# Reading the interface between a minibinder and a TenI-domain protein

The target was a thiamine phosphate synthase/TenI domain-containing protein from Eubacteriales, and the binder was a helical miniprotein of 67 residues.

Target sequence: MYENMIAITNRHLCDEFSYFEQLQFIASLHPKAIVLREKDLSPEEYAELAGKAIEICNNENVMLILHNFYDVAIKCNHPFIHLPLHILSELDKQKGSFFKIKGTSVHSVEDMLLAKKLGADYAFAGNIYETDCKKGLAGRGLDFLKSVVEIADFPVYAIGGITAARMPEILQAGAAGGCMMSGFMKMTP

Starting binder: QTLEELLARDERYFAVQAEFLGGLSEPRLESRSPEELAAYRARLRRRVRDYRAFVDARQEAYRRAFQ

Predicted starting complex, target first:
């Protein structure tokens, strides 16, 4: 039931399972992809974690996308990266040519126009709904999602407050799917 | 892990990547001009071809490692 959903990791959200047990469980659900988002690791720590995540995702036939650490991705020979828009804009051409899939995040129509200019292959658009980690800040809503999808020439995934119950309206807006972080990281069988 | 298992796994993973890239909804495809659709399909074919080449190189490296 998760083929239109992208899992975004955060090791600080694991409740009962070890991180790799949680990652293995998520991969067994066969989401569209897993984004290995662990921003507060050293490059060496991230590389060790990425090696294990690559093995898990390969065994489950789930697409793994690394996040932020593009030099680690190059060393791991793993050509799928998700970068904040400002990092994507600064990525030198030689390193950029290594990657066969480059994703980014957009928060406005202007961001989407820049993502297209920079050659992004997909984007996350958000936050669509209010989330717990940004309580009191309204989501940008479905009209924002529709506006960025309308100009996109690549898949757009909705992020921020996404749940299974909200997926029909997200897909109807033209998104390719949705992203969840806590929804996957806190999930138990 | 046998060579055949590694090659088969790579082929399945390639299929997953190709599906990931082909994500525009059908209504948006219907609203585009013939030129826009042709450009989109050409770009998608190039991205899939580039990834195919990467997978082929990795499979060749597996074959060399199993010699």
């Amino acid at each position: 039931m998760y083929e239109n959903m992208i899992a975004i990791t955060n090791r600080h959200l694991c409740d009962e399972f070890s991180y790799f047990e949680q990652l293995q469980f998520i991969a067994s659900l066969h989401p569209k992809a897993i984004v290995l988002r662990e921003k507060d690791l050293s490059p060496e720590e991230y590389a060790e974690l990425a090696g294990k995540a690559i093995e898990i995702c390969n065994n489950e036939n789930v697409m793994l996308i690394l996040h932020n650490f593009y030099d680690v991705a190059i060393k791991c020979n793993h050509p799928f990266i998700h970068l904040p828009l400002h990092i994507l804009s600064e990525l030198d051409k030689q390193k950029g040519s290594f990657f066969k899939i480059k994703g980014t995040s957009v928060h406005s129509v202007e961001d989407m126009l820049l993502a297209k200019k920079l050659g992004a292959d997909y984007a996350f658009a958000g936050n669509i709904y209010e989330t717990d980690c940004k309580k009191g800040l309204a989501g940008r809503g479905l009209d924002f999602l529709k506006s960025v999808v309308e100009i996109a020439d690549f898949p757009v995934y909705a992020i921020g407050g996404i749940t299974a119950a909200r997926m029909p309206e997200i897909l109807q807006a033209g998104a390719a799917g949705g992203c969840m972080m806590s929804g996957f990281m806190k999930m138990t069988p | 892990q046998t060579l055949e298992e590694l090659l088969a796994r790579d082929e399945r993973y390639f299929a997953v990547q190709a599906e990931f890239l082909g994500g525009l909804s059908e209504p948006r495809l219907e609203s585009r001009s013939p030129e826009e659709l042709a450009a989109y399909r050409a770009r998608l074919r190039r991205r899939v071809r580039d990834y195919r080449a990467f997978v082929d190189a990795r499979q060749e490296a597996y074959r060399r490692a199993f010699q």

The site on the target included a patch of nonpolar and aromatic strand residues, among them M63, I65, F80, I101, Y122 and Y157. Around these lay polar and charged side chains such as N58, N61, K100, K102 and D121, along with a stretch of helix and loop running from V149 to P155.

All structures and binding effects described here were computed, and none has been checked by experiment. Each mutant was built on, and compared with, the best design so far, called the template. The first template was the starting binder, which could not be placed reliably on the target.

## 1. R43K

This substitution swapped arginine for lysine in binder helix 3, where the uncertain starting pose left R43 without known partners. Predicted binding was essentially unchanged, and the template stayed. K43 only grazed target A120, so trading one positive side chain for another apparently supplied no new anchor.

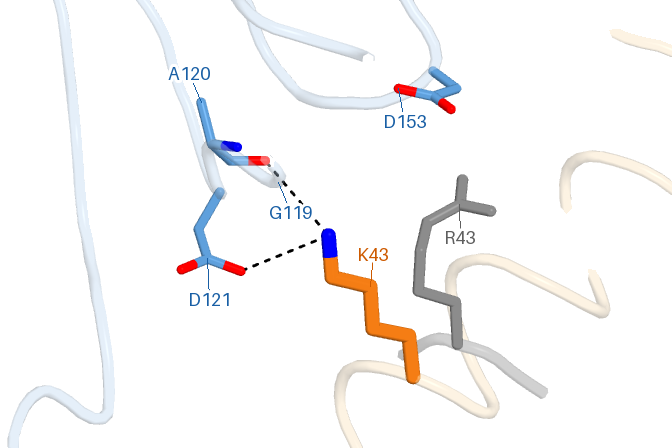
Binder R43K, with the old side chain in gray, the new one in orange, and target G119, A120, D121 and D153 in blue. Throughout, dashed lines are the polar contacts of just the one model drawn; some don't hold up in repeat predictions, and the text doesn't count them.

## 2. R9E, Q17R, L21V and R47F

Three substitutions in helix 1 reversed a charge, added a charge and shortened a nonpolar side chain, while a fourth put an aromatic ring in helix 3. None of the old residues had dependable contacts. Predicted affinity fell, and the mutant was dropped. Its placement was also uncertain, so contacts could not explain the loss or single out a substitution.

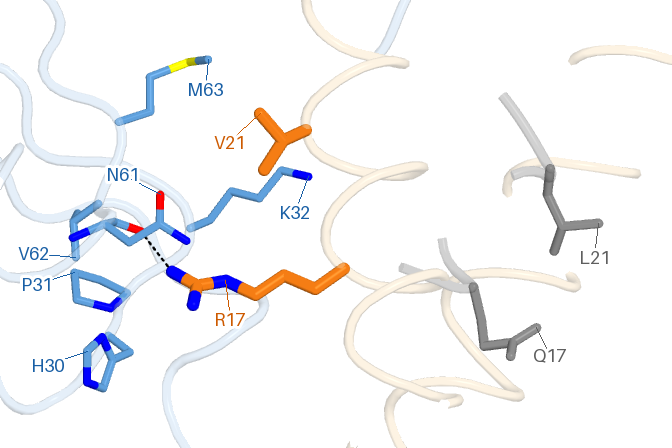
Binder Q17R and L21V near target K32, N61, V62 and M63, with the old binder laid onto the new pose.

## 3. Y13N

A bulky tyrosine in helix 1, with no assignable partners, became a small polar asparagine. Predicted affinity rose sharply, and this mutant became the template.

The binder now took up a defined position, with N13 resting against target N58 and hydrogen bonding to its backbone. A short amide can make such a bond at close range, whereas the tyrosine ring may have kept the helix from settling onto the surface.

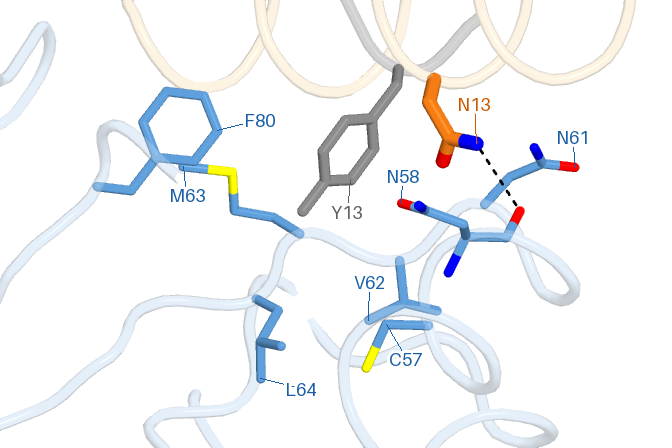
Binder Y13N beside target C57, N58, N61 and M63.

## 4. R58V

Binder R58, in helix 3, made only glancing contact with target N77. Replacing it with valine was predicted to be deleterious, and the substitution was not kept.

V58 still brushed N77, but nearby binder F54 lost its packing against target F98. Valine branches close to the backbone and suits helices less well than arginine, so it may have disturbed how this part of helix 3 sat.

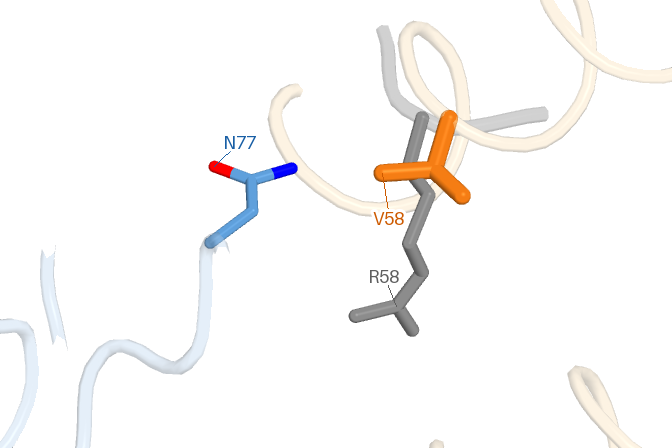
Binder R58V next to target N77.

## 5. Y51L

In helix 3, Y51 lay against target F80 and K100. With leucine in its place, predicted binding was improved, and Y51L joined Y13N in the template.

L51 kept both partners, and the differences appeared elsewhere. Binder V16, F20 and L21 gained packing against target M63, Y157 and D121, respectively, while binder R47 lost its packing on D121. The smaller side chain probably filled the same spot while letting helix 1 fit more closely.

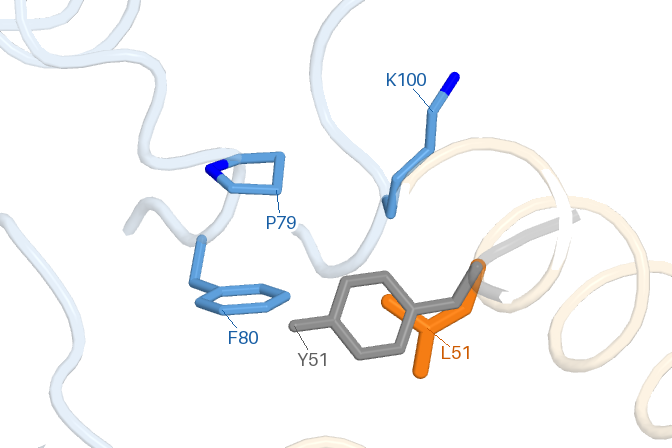
Binder Y51L with target P79, F80 and K100.

## 6. R47K

R47 in helix 3 formed a salt bridge with target D121 and a hydrogen bond to the backbone of target K100, close to the like charge of target K102. Lysine here was predicted to be neutral, leaving the template as it was.

K47 reproduced this arrangement, and binder R43 gained a hydrogen bond to the backbone of target G119. Either positive side chain seemed able to do the job.

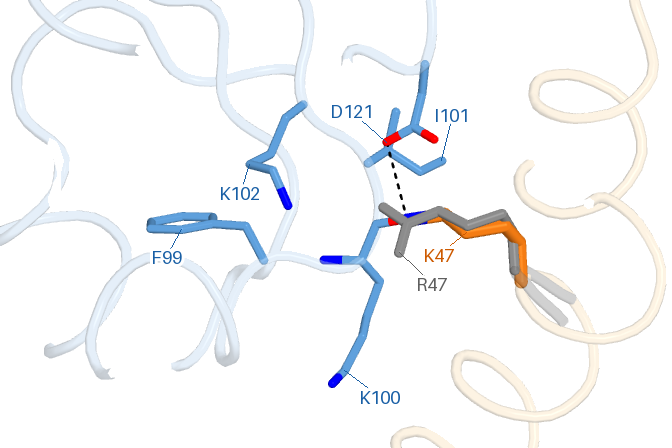
Binder R47K among target K100, I101, K102 and D121.

## 7. F54Q

This mutant put glutamine in place of F54, whose ring reached from helix 3 to target N77, P79, F98 and K100. Predicted binding was reduced, so phenylalanine stayed.

Of those partners, Q54 retained only P79. A proline, an aromatic ring and the hydrocarbon stem of a lysine offer a largely nonpolar surface, which a flexible amide probably covered less well than a broad ring.

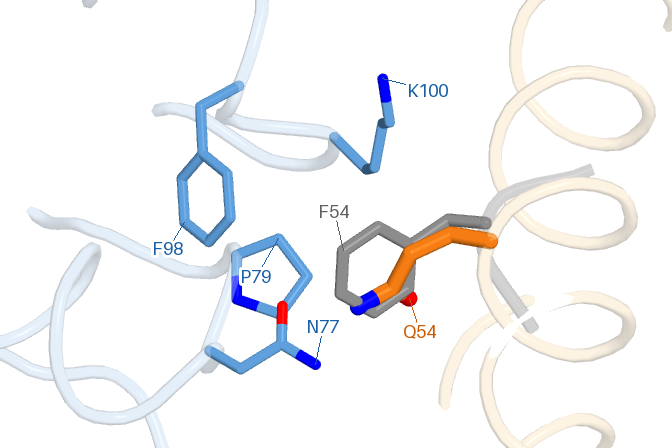
Binder F54Q with target N77, P79, F98 and K100.

## 8. F20A, G23I, Y40H and F54L

F20 in helix 1 was nestled among target I6, K32, A33, M63, I65, I101, Y122 and Y157. Binder G23, in the following loop, skimmed target P155 and A176. In helix 3, Y40 grazed target D153 and F54 covered the patch around target P79. Together, the four substitutions were predicted to be severely harmful, and none was carried forward.

The binder no longer had a reliable pose. Removing the deeply packed F20 ring was a plausible cause, but losing a flexible loop glycine or either of the other aromatic residues could also have contributed.

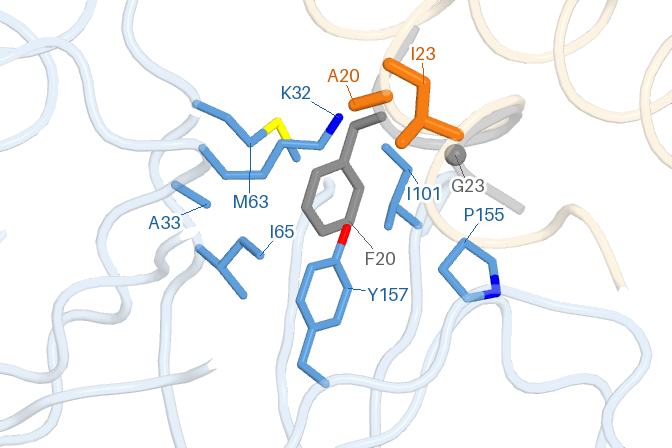
Binder F20A and G23I, laid onto the template's pose, near target M63, I65, I101, P155 and Y157.

## 9. Q17M

Q17 in helix 1, which leaned on target M63 and F80, was exchanged for methionine. Predicted affinity fell, and the template kept its glutamine.

M17 touched the same residues, and binder R9 gained a backbone hydrogen bond with target N61. Meanwhile, binder F54 picked up target F80 but lost F98 and K100. Although methionine matched its nonpolar neighbors, it may have shifted the fit at the expense of helix 3.

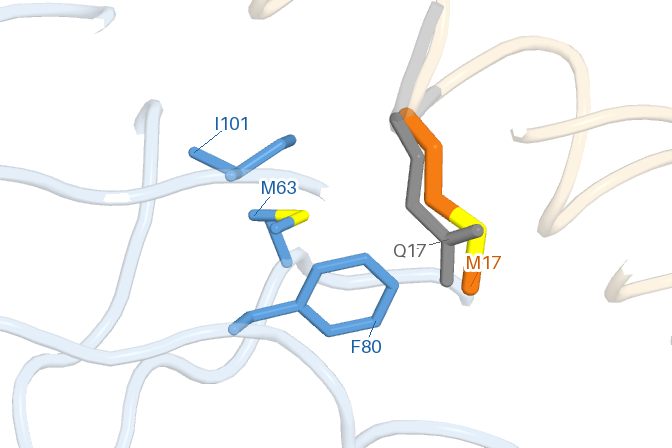
Binder Q17M beside target M63, F80 and I101.

## 10. V16E, R28Q, R47K and R58F

V16 in helix 1 packed against target N61 and M63, while R28 in helix 2 lay on target V149 and E150 and hydrogen bonded to their backbones. Binder R47 bridged to target D121, and binder R58 brushed target N77. With all four replaced, predicted binding was about unchanged, and the template stood.

E16 barely reached target N61. Q28 stayed on target V149 and bonded to the backbone of F154, K47 kept the salt bridge, and F58 remained peripheral. Binder P27 gained packing on target G174, and binder R32 bonded to the V149 backbone, but binder N13, Q17 and F20 each lost some packing. Gains around helix 2 may have offset a looser helix 1.

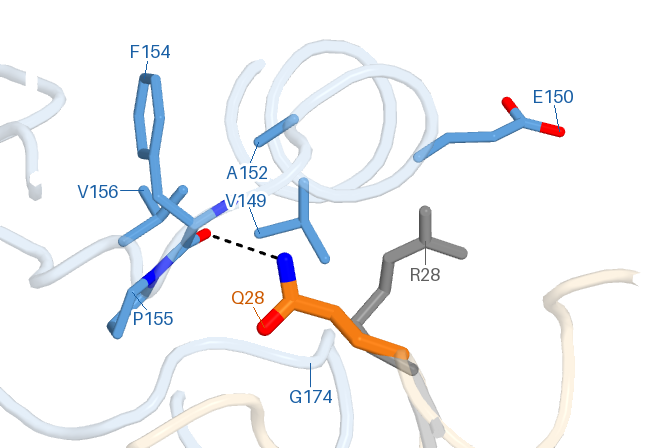
Binder R28Q with target V149, E150, F154 and G174.

## 11. E19N

E19 in helix 1 lay just within reach of target K32. Changing it to asparagine was predicted to be harmless but brought no advantage, so it was not adopted. N19 made the same faint contact, suggesting that the opposite charges had contributed little as a pair.

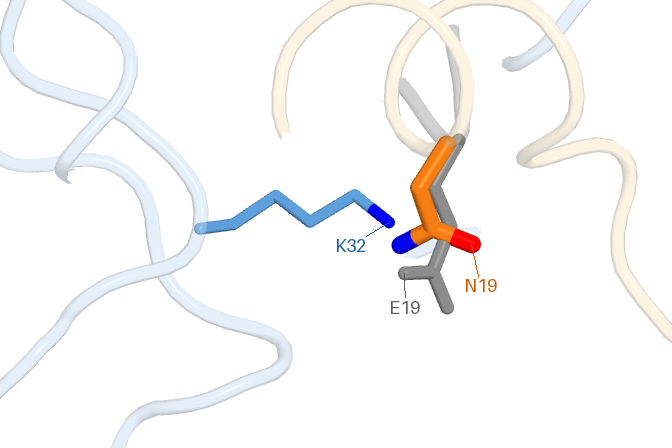
Binder E19N near target K32.

## 12. R43M

In this template, R43 made a salt bridge with target D121 and a hydrogen bond to the backbone of target D153. Methionine left predicted binding roughly unchanged, and the template was retained.

M43 had no persistent contact with the target. Exposed polar interactions often yield little because water competes for them, and binder K47 or R47 alone may be partner enough for D121.

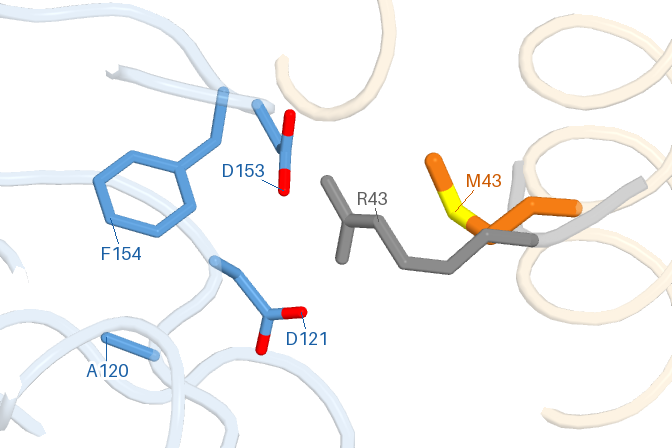
Binder R43M near target A120, D121, D153 and F154.

## 13. R28K

Lysine replaced the helix 2 arginine that packed on target V149 and E150 and bonded to their backbones. The substitution was predicted to be neutral and was not carried forward.

K28 kept those hydrogen bonds and added the backbone of target A152, but packed only against V149. Backbone carbonyls near a helix end can accept bonds from either side chain, which likely made this an even trade.

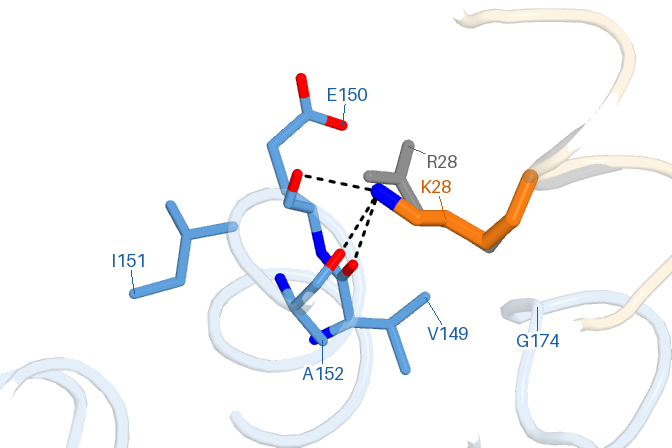
Binder R28K beside target V149, E150, I151 and A152.

## 14. R28Q, Y40F, R41L and R47K

Before these substitutions, binder R28 engaged target V149 and E150. In helix 3, Y40 grazed target D153, R41 had no lasting partner, and R47 bonded to target K100 and D121. The combination was predicted to be beneficial and became the template.

Q28 packed on target V149 and hydrogen bonded to the backbone of F154. As in mutant 10, binder P27 gained target G174 and binder R32 reached the V149 backbone. Contacts at binder positions 40, 41 and 47 were as before, while binder V16 and F20 lost packing on target M63 and A33, respectively.

Glutamine may have let helix 2 settle differently, but no single substitution could be credited. Mutant 10 shared R28Q and R47K without a net gain, so its other substitutions may have masked a benefit, or Y40F and R41L may have helped in ways the contacts did not show.

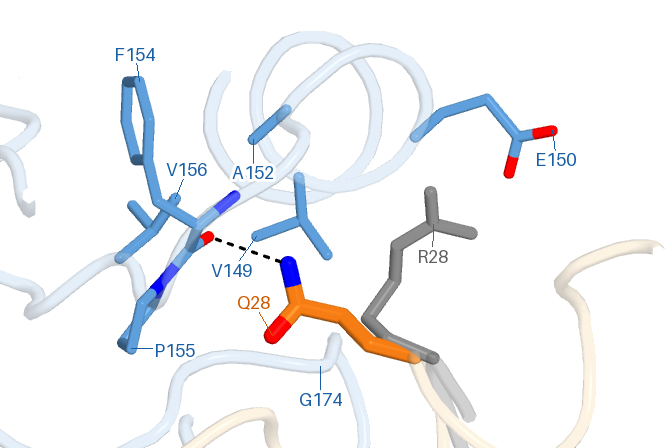
Binder R28Q among target V149, A152, F154, P155 and G174.

## 15. R45E

This substitution reversed the charge of R45, a helix 3 residue with no sustained target contact. It was predicted to be neutral, and the template did not change. E45 found no partner either, consistent with a position outside the interface.

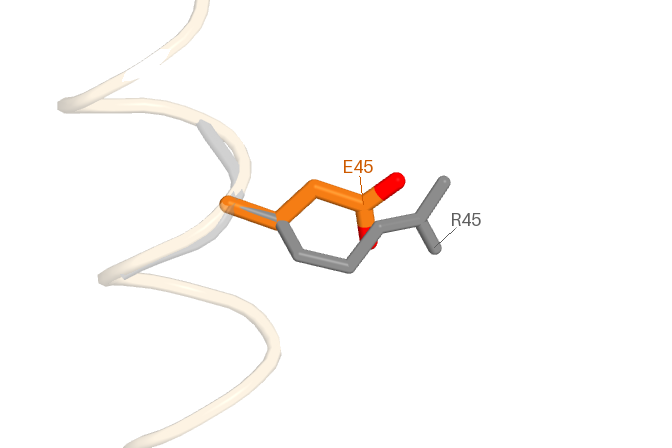
Binder R45E, with no target residue close enough to be drawn.

## 16. R43K

Lysine was tried again at position 43, where arginine now bonded to the backbones of target G119 and A120 and formed a salt bridge with D121. Predicted binding was practically unchanged, so arginine remained.

K43 turned to target D153, making a salt bridge and a hydrogen bond to its backbone. One acidic partner apparently served about as well as the other.

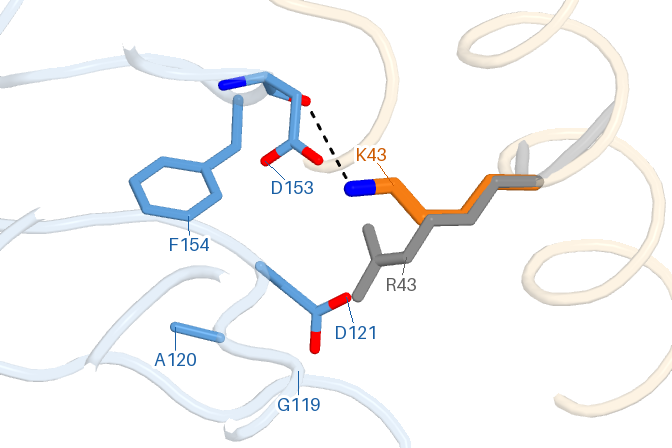
Binder R43K with target G119, A120, D121, D153 and F154.

## What this target wants from a binder

The best design was mutant 14, which carried Y13N, R28Q, Y40F, R41L, R47K and Y51L. Its interface was modeled with confidence, and its predicted binding was greatly improved over the start.

Best design: QTLEELLARDERNFAVQAEFLGGLSEPQLESRSPEELAAFLARLRRKVRDLRAFVDARQEAYRRAFQ

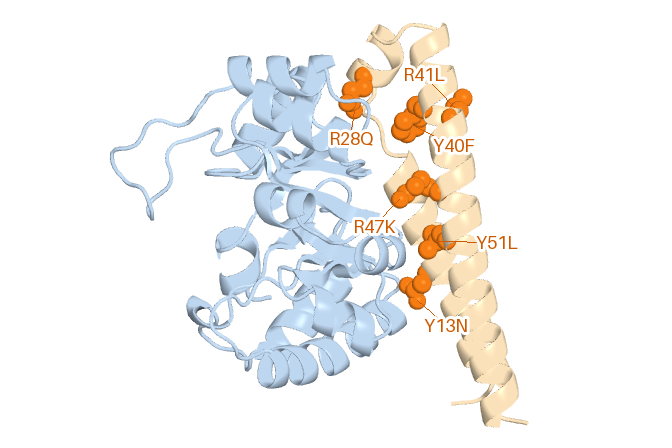
The whole complex, with the target in pale blue, the binder in pale orange and side chains that differ from the start as orange spheres.

The predictions favored a nonpolar center, with binder F20 among target M63, I65, I101, Y122 and Y157, binder L51 on target F80 and K100, and binder F54 over target P79 and F98. Single substitutions supported leucine over tyrosine at 51 and phenylalanine over glutamine at 54. The case for F20 rested on its extensive packing and one combined mutant.

Around that center, they favored polar side chains able to reach the target's backbone. The clearest was binder N13 against target N58. Binder Q28 and R32 engaged the target's V149 to F154 stretch, and either lysine or arginine at binder position 47 paired with target D121. Binder positions 19, 43 and 45 tolerated the substitutions tried.

The predictions argued against a bulky tyrosine at binder position 13, methionine at 17, valine at 58 and stripping the rings from the interface. Both Q17M and R58V kept their own contacts while F54 lost some of its partners, so the favored side chains appeared to be those that suited their own spot and also left the neighboring packing in place.